The target is a Cdc37 Hsp90 binding domain-containing protein from Rotaria socialis.

Target sequence: MVGMIVLRVVQQNQLNLEKYGKCLDFDKSQQILEENIVLVCQEAYDYLVRWSINIAMDDDFVGMARVSNQALVIEFILKLIKNKKDGTIECTKAFFRRILTDGRYREDFRSEHHMLEQHINKRAQQQNGTVEAEDEKD

Starting binder, a nanobody numbered sequentially along its chain: QVQLVESGGGLVQPGGRLRLSCAASGFEDFFYSMQWYRQSPGTERELVAAIRPFSDRTDYGDSVKGRFTISRDNAKTTVYLEMNSLKPEDTATYYCSATDDGEEYWGRGTQVTVSS

Structure prediction before any mutation:
Amino acid sequence: MVGMIVLRVVQQNQLNLEKYGKCLDFDKSQQILEENIVLVCQEAYDYLVRWSINIAMDDDFVGMARVSNQALVIEFILKLIKNKKDGTIECTKAFFRRILTDGRYREDFRSEHHMLEQHINKRAQQQNGTVEAEDEKD
Amino acid sequence: QVQLVESGGGLVQPGGRLRLSCAASGFEDFFYSMQWYRQSPGTERELVAAIRPFSDRTDYGDSVKGRFTISRDNAKTTVYLEMNSLKPEDTATYYCSATDDGEEYWGRGTQVTVSS
Repeated sequence: MVGMIVLRVVQQNQLNLEKYGKCLDFDKSQQILEENIVLVCQEAYDYLVRWSINIAMDDDFVGMARVSNQALVIEFILKLIKNKKDGTIECTKAFFRRILTDGRYREDFRSEHHMLEQHINKRAQQQNGTVEAEDEKD
Repeated sequence: QVQLVESGGGLVQPGGRLRLSCAASGFEDFFYSMQWYRQSPGTERELVAAIRPFSDRTDYGDSVKGRFTISRDNAKTTVYLEMNSLKPEDTATYYCSATDDGEEYWGRGTQVTVSS
């Protein structure tokens, strides 16, 4: 038994997290997160970033952009929670209200997403490059 | 309603240090951008430093890079400008500014004077 069971969000919510990660629009993204608020956590963010790296390793940059966007949404909400001390639901609603209504907020988000994509691509290339270097040793 | 109040200005010798504060009230849950501007008599206001609300990325005017640092506290109610290696050219009225939902808000300013 996992002692005093430490529930793992990904393990217990993987289907909903993957549905969220593939989501294409903010309205559906908001609905999924509000119905599954446990997904607004660091573990879910980490899962989506790792998934994005794996997608990029297969040269699927459109899929990587989609999943990394969803990871960044969670990160922005977590930052609101940390700074405002409001509940998770309230911070989730606040994020989506601003992203839908304020272009400066969208610009900050978009700029951060571009940099996250560059980081993910570097990580994917390094992992692919490491595999190539090991194969060429002999 | 949003109000911005600057403090921390004063007279300081060249090479000195000063910390400005901008106390904010009436903001909702976000600061989209918070900025420091400065203005000397006979000149237009110039951007000194800016901080983005979520990324925390900062931007600086060329004349203050490396000497000034903008920051905010965890409660997001106060923004600071740490000014180091002050020069006579830094003498100005310093203003805190924010834009929220298309409305611009300005403080009344605090005077910084750098002289021997």

All structures here are generated by a model, and their binding outcomes are computed rather than measured.

## Candidate 1: T99S

Q: What is the expected binding outcome of T99S, in the binder's CDR3?

A: Probably improved binding. The starting nanobody has no reliable modelled placement on the target. With the mutation, S99 lies against target R104 and hydrogen-bonds to it. Serine keeps threonine's hydroxyl but lacks its methyl, which may ease the approach to the arginine. This candidate becomes the parent sequence.

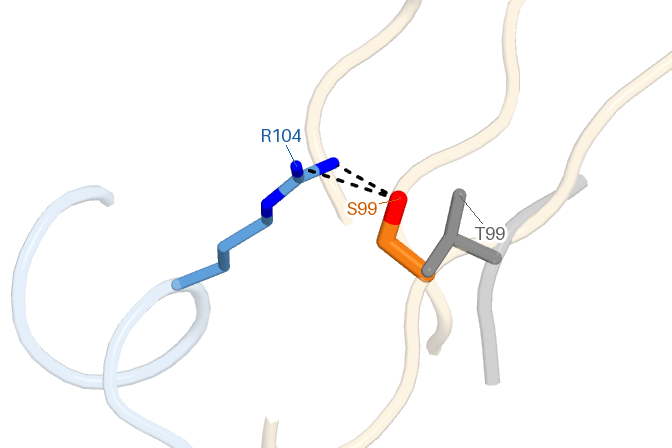
T99S beside target R104, with the old side chain gray, the new one orange and target residues blue. The close-ups each come from a single predicted structure, whose polar contacts are dashed; the discussion ignores those that don't recur across predictions.

## Candidate 2: S55A

Q: Does S55A, in CDR2, hurt the binder's binding?

A: Yes, it is predicted to hurt badly. Binder S55 hydrogen-bonds to target D108 through both side chain and backbone, and rests against target E112. Alanine removes the hydroxyl, and the model no longer settles on a pose, suggesting that the side-chain bond helps anchor the loop. S55 stays.

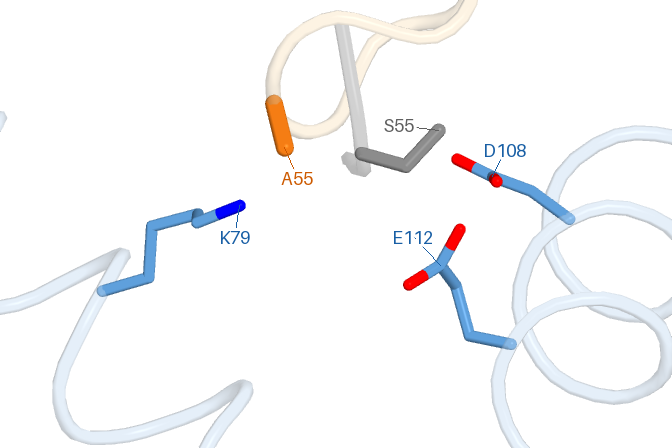
S55A laid onto the parent's pose, near target K79, D108 and E112.

## Candidate 3: Y32E

Q: Is Y32E, in CDR1, a good idea or a bad idea for binding?

A: A bad idea; predicted binding drops. Binder Y32 leans on target R98 and makes a backbone hydrogen bond to target Y105. Glutamate could in principle pair with the arginine, but the complex becomes uncertain. The ring may provide a surface or loop shape that charge cannot replace, and Y32 is kept.

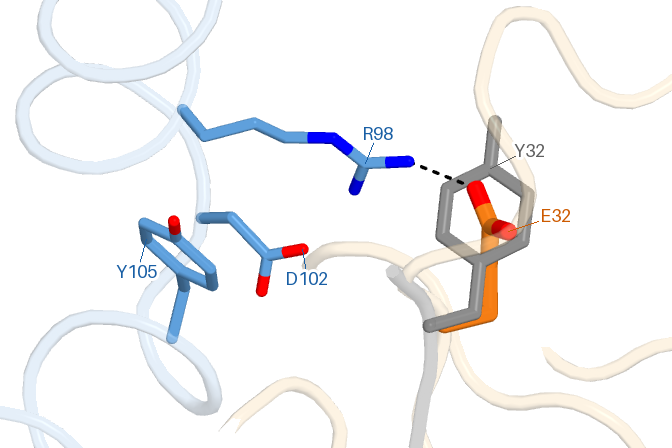
Y32E with target R98, D102 and Y105.

## Candidate 4: E28R/S55D

Q: What is the predicted binding consequence of E28R/S55D?

A: Decline. It is steep, and no dependable pose remains. In the parent, E28 of CDR1 forms a salt bridge with target R97, while S55 bonds to target D108 beside E112. The mutations would put positive near positive and negative near negative. Either repulsion could be responsible, and neither mutation is kept.

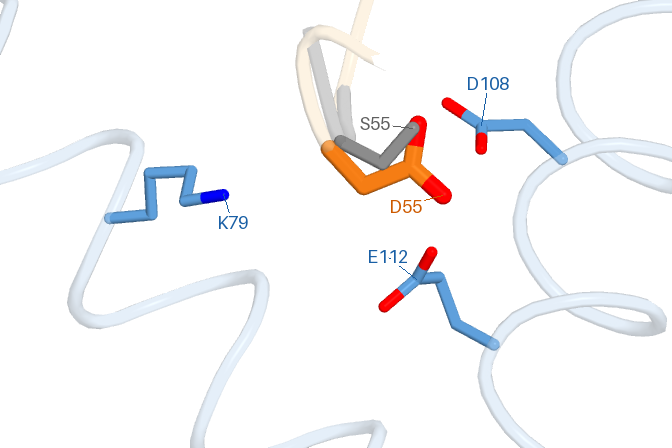
S55D laid onto the parent's pose, near target K79, D108 and E112.

## Candidate 5: S55T/S99V

Q: Does the S55T/S99V variant lose affinity for the target?

A: Yes, much of the predicted affinity is lost, along with a clear pose. Threonine keeps the hydroxyl that binder S55 offers target D108, but adds a methyl that may crowd the site. Valine cannot make the side-chain hydrogen bond from binder S99 to target R104. The two effects cannot be separated, and both serines stay.

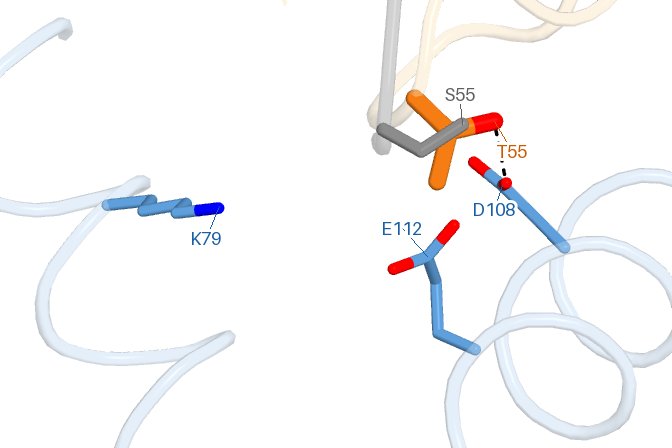
S55T with target K79, D108 and E112.

## Candidate 6: E104F

Q: How is E104F, in CDR3, expected to affect binding?

A: It probably diminishes binding greatly. The binder's E104 forms a salt bridge with the target's R104. Phenylalanine trades that charge for a bulky ring, and the model cannot place the variant reliably. The charge pairing seems to help hold CDR3 here, so the glutamate remains.

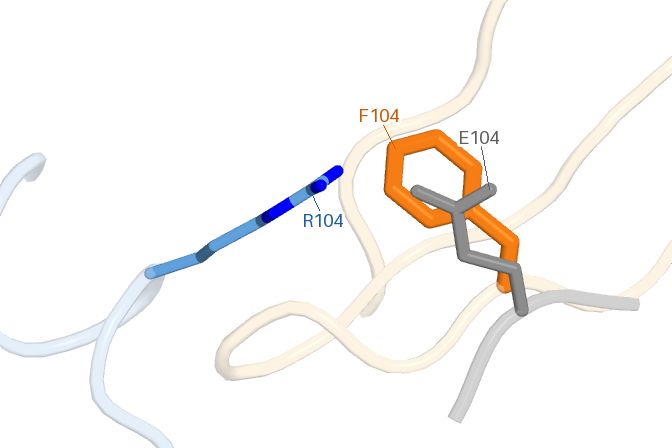
Binder E104F laid onto the parent's pose, beside target R104.

## Candidate 7: R52Y/R57D

Q: Does R52Y/R57D, in CDR2, hurt binding?

A: Yes, severely in the prediction, which finds no settled pose. Binder R52 lies against target D108 and hydrogen-bonds to S111. Binder R57 forms a salt bridge with target E112 and touches M115. Removing both arginines and adding an aspartate plausibly sets the loop against this acidic patch, though each mutation's share is unknown. The parent is unchanged.

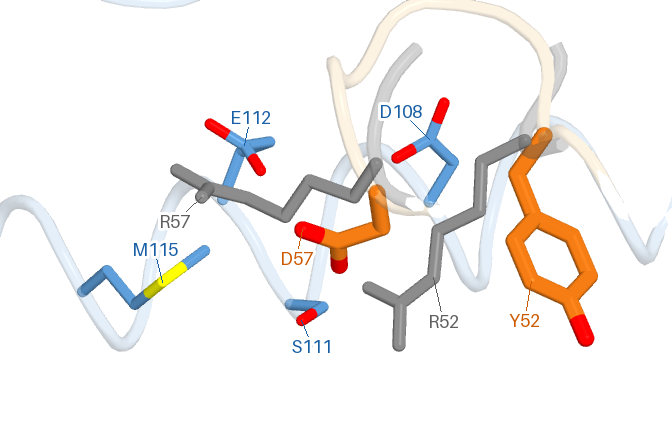
R52Y/R57D laid onto the parent's pose, with target D108, S111, E112 and M115.

## Candidate 8: E28Q/D29Q

Q: E28Q/D29Q, in CDR1: good idea or bad idea for binding?

A: A bad idea; modelled binding falls sharply and the placement becomes unreliable. Binder E28 and D29 form salt bridges with target R97 and R98, respectively. Glutamine can hydrogen-bond but has no charge. This basic patch may need some acid opposite it, although the pair does not show which position matters. Both mutations are dropped.

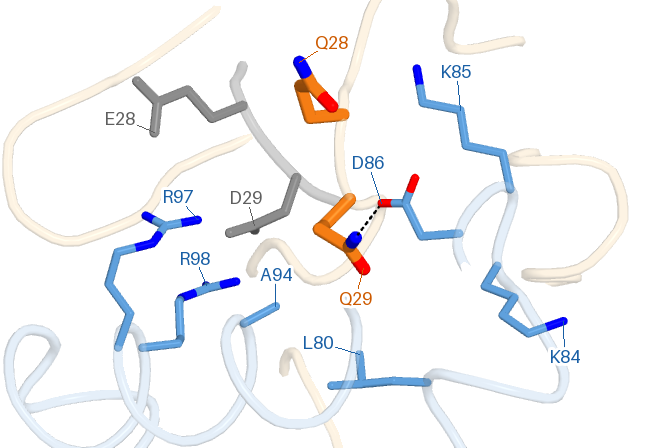
E28Q/D29Q with nearby target residues, including K84, R97 and R98.

## Candidate 9: P53A

Q: What verdict describes the predicted effect of P53A, in CDR2, on binding?

A: Decline. The fall is large, with no trustworthy pose. Binder P53 nestles against target Y105 and D108. Alanine offers less surface and frees a backbone that proline constrains, which may unsettle the neighbouring CDR2 contacts too. P53 stays.

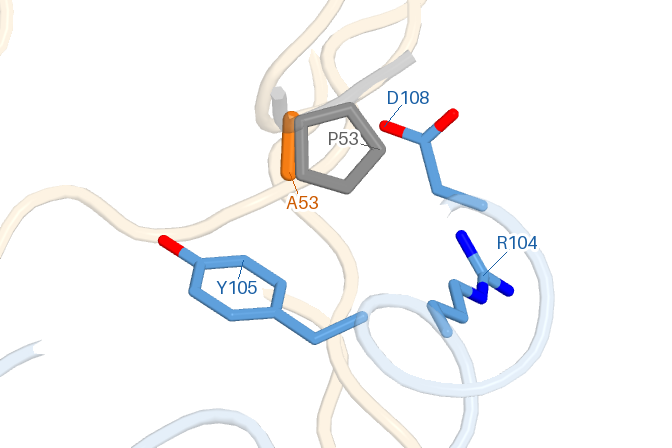
P53A laid onto the parent's pose, near target R104, Y105 and D108.

## Candidate 10: F31S/S33T

Q: Does the CDR1 variant F31S/S33T lose affinity?

A: Yes, it is predicted to lose a great deal, and its pose is unresolved. Binder F31 fits against target L80, K84 and Y105, with a backbone hydrogen bond to Y105, whereas binder S33 only grazes target R104. Losing the large hydrophobic ring is the likelier cause, but neither mutation is tested alone. Neither is carried forward.

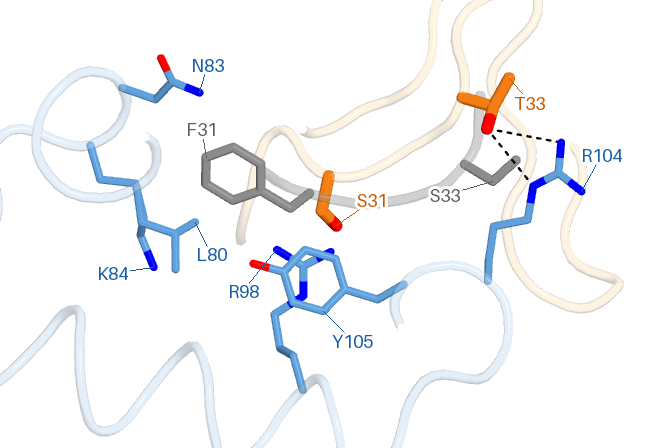
F31S/S33T with nearby target residues, including L80, K84, R104 and Y105.

## Candidate 11: R52I

Q: What binding outcome is expected from R52I, in CDR2?

A: Probably much weaker binding. Isoleucine can neither hydrogen-bond to target S111, as binder R52 does, nor complement the charge of target D108. No convincing pose emerges. Losing this arginine is enough to do harm even with R57 intact, and R52 is retained.

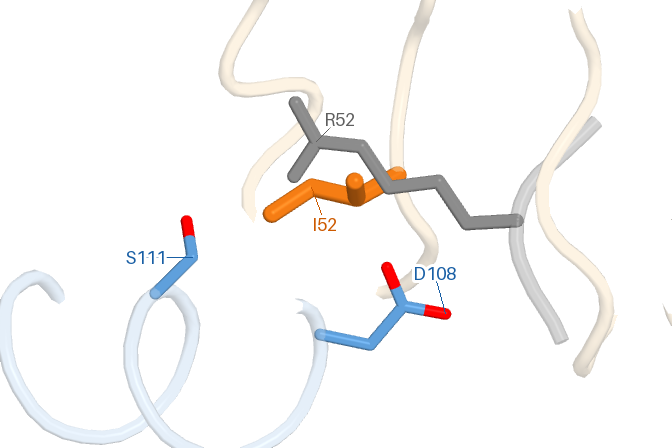
R52I with target D108 and S111.

## Candidate 12: F54L/G102S

Q: Does F54L/G102S hurt the binder's binding?

A: No, it is predicted to help greatly. In CDR2, F54 contacts target F76, L80, F95 and Y105. L54 keeps F76 and Y105, exchanges the others for D108 and F109, and preserves the backbone hydrogen bonds to K79 and D108. Binder F31 also gains contact with target A94 and R98, as binder Y32 leaves R98.

The smaller leucine may seat better among the target's aromatic rings. Binder position 102, in CDR3, has no steady target contact before or after, but serine could influence loop shape, so the credit stays shared. Both mutations enter the parent sequence.

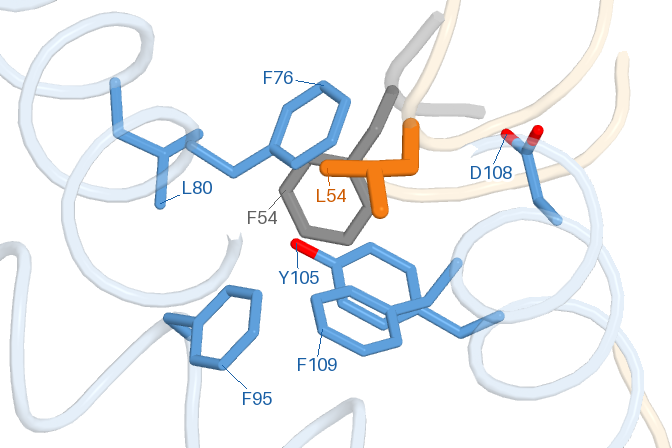
F54L among target F76, L80, F95, Y105, D108 and F109.

## Candidate 13: D29F/F30D

Q: Is D29F/F30D, in CDR1, a good or a bad idea for binding?

A: A good idea; predicted affinity rises. Binder D29 gives up its salt bridges, by now to target R97 and R98, and F29 makes no lasting contact. Position 30 goes the other way, from an unengaged phenylalanine to an aspartate lying against target L80 and K84.

Binder E28 regains its salt bridge with target R97, and framework N74 meets target N83. Meanwhile binder P53 loses contact with target D108, and S55 loses a backbone bond to target K79. The swap may help by moving the acid toward K84 while E28 covers R97, though the contacts alone do not settle this. This candidate becomes the parent.

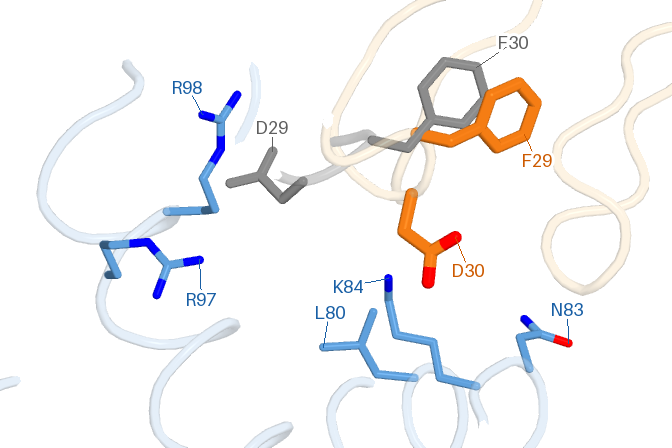
D29F/F30D with target L80, N83, K84, R97 and R98.

## Candidate 14: R57I

Q: What does the model expect of R57I, in CDR2, for binding?

A: Decline. It is a large one, leaving no well-defined pose. Binder R57 forms a salt bridge with target E112 and rests against M115. Isoleucine might suit methionine, but it is shorter and uncharged, so reach and positive charge seem to matter more. R57 stays.

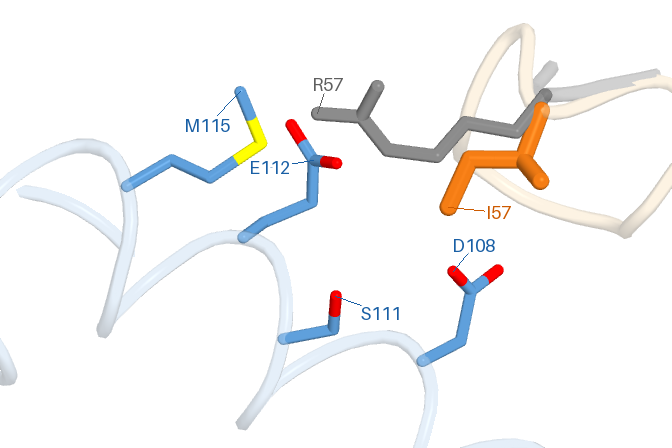
R57I laid onto the parent's pose, with target D108, S111, E112 and M115.

## Candidate 15: D30Y

Q: Does the D30Y variant, in CDR1, lose affinity for the target?

A: Yes, predicted affinity is lost, though the complex keeps a pose. Binder D30 touches target L80 and K84, while Y30 touches N83 and K84. A small acid may fit better beside L80 and complement the lysine, even without a modelled salt bridge. D30 is kept.

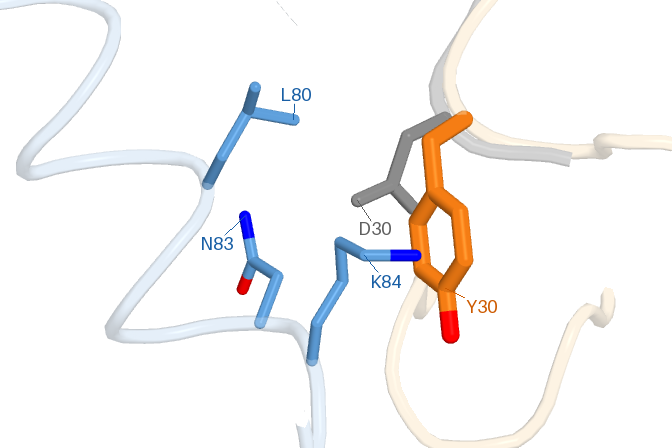
D30Y with target L80, N83 and K84.

## Candidate 16: P53G/D101R

Q: What is the expected binding outcome of P53G/D101R?

A: Probably greatly diminished binding, with no credible pose. Glycine removes the CDR2 proline that contacts target Y105. In CDR3, D101 forms a salt bridge with target R104 and hydrogen bonds involving the backbone at target D102 and G103. Arginine would relieve the like-charge approach to D102 but repel R104. Since P53A is harmful alone, the proline's loss may suffice to explain the result. Neither mutation is kept.

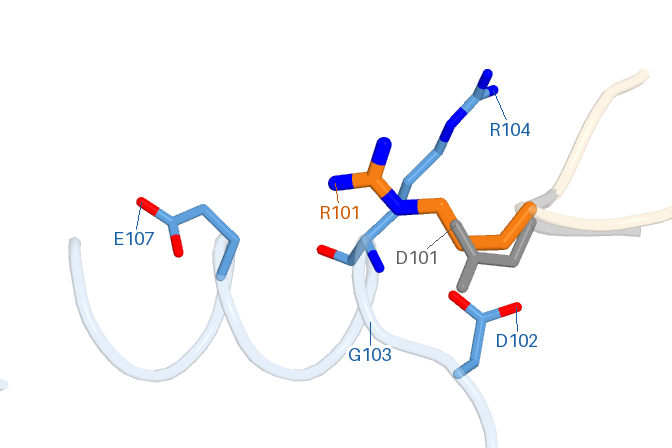
D101R laid onto the parent's pose, with target D102, G103, R104 and E107.

## The resulting design

The best design overall is candidate 13, carrying D29F/F30D/F54L/T99S/G102S. It is predicted to bind far better than the start, with moderate confidence in the modelled interface.

Final sequence: QVQLVESGGGLVQPGGRLRLSCAASGFEFDFYSMQWYRQSPGTERELVAAIRPLSDRTDYGDSVKGRFTISRDNAKTTVYLEMNSLKPEDTATYYCSASDDSEEYWGRGTQVTVSS

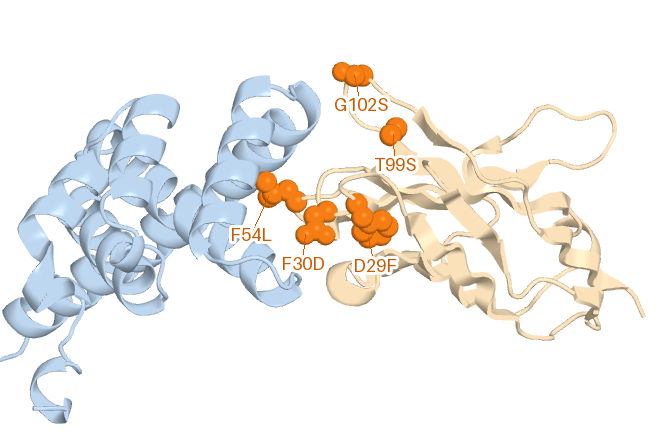
The final complex, with the target pale blue, the binder pale orange and side chains that differ from the start as orange spheres.

## What the target wants

The predictions favor a hydrophobic centre on this mostly helical site. Binder F31 covers target L80, A94, R98 and Y105, P53 supplies a rigid ring against Y105, and L54 fits among F76, Y105 and F109.

Around that centre, they favor matched charges. Target D108 and E112 suit arginines at binder 52 and 57 and a small hydroxyl at 55. The target's basic residues suit acids: binder E28 for R97, D30 near K84, D56 for K79, D100 for R98 and D101 for R104. Target R104 also favors serine at binder 99, and glutamate at binder 104 is worth keeping, although its salt bridge is not among the final contacts.

The predictions argue against stripping the hydroxyl from binder 55, replacing P53 or either CDR2 arginine, putting glutamate at 32, or putting tyrosine at 30. Charge reversals and neutralizing E28 and D29 together also fare poorly, though only tested in pairs. D29 itself can go, at least when an aspartate arrives at 30.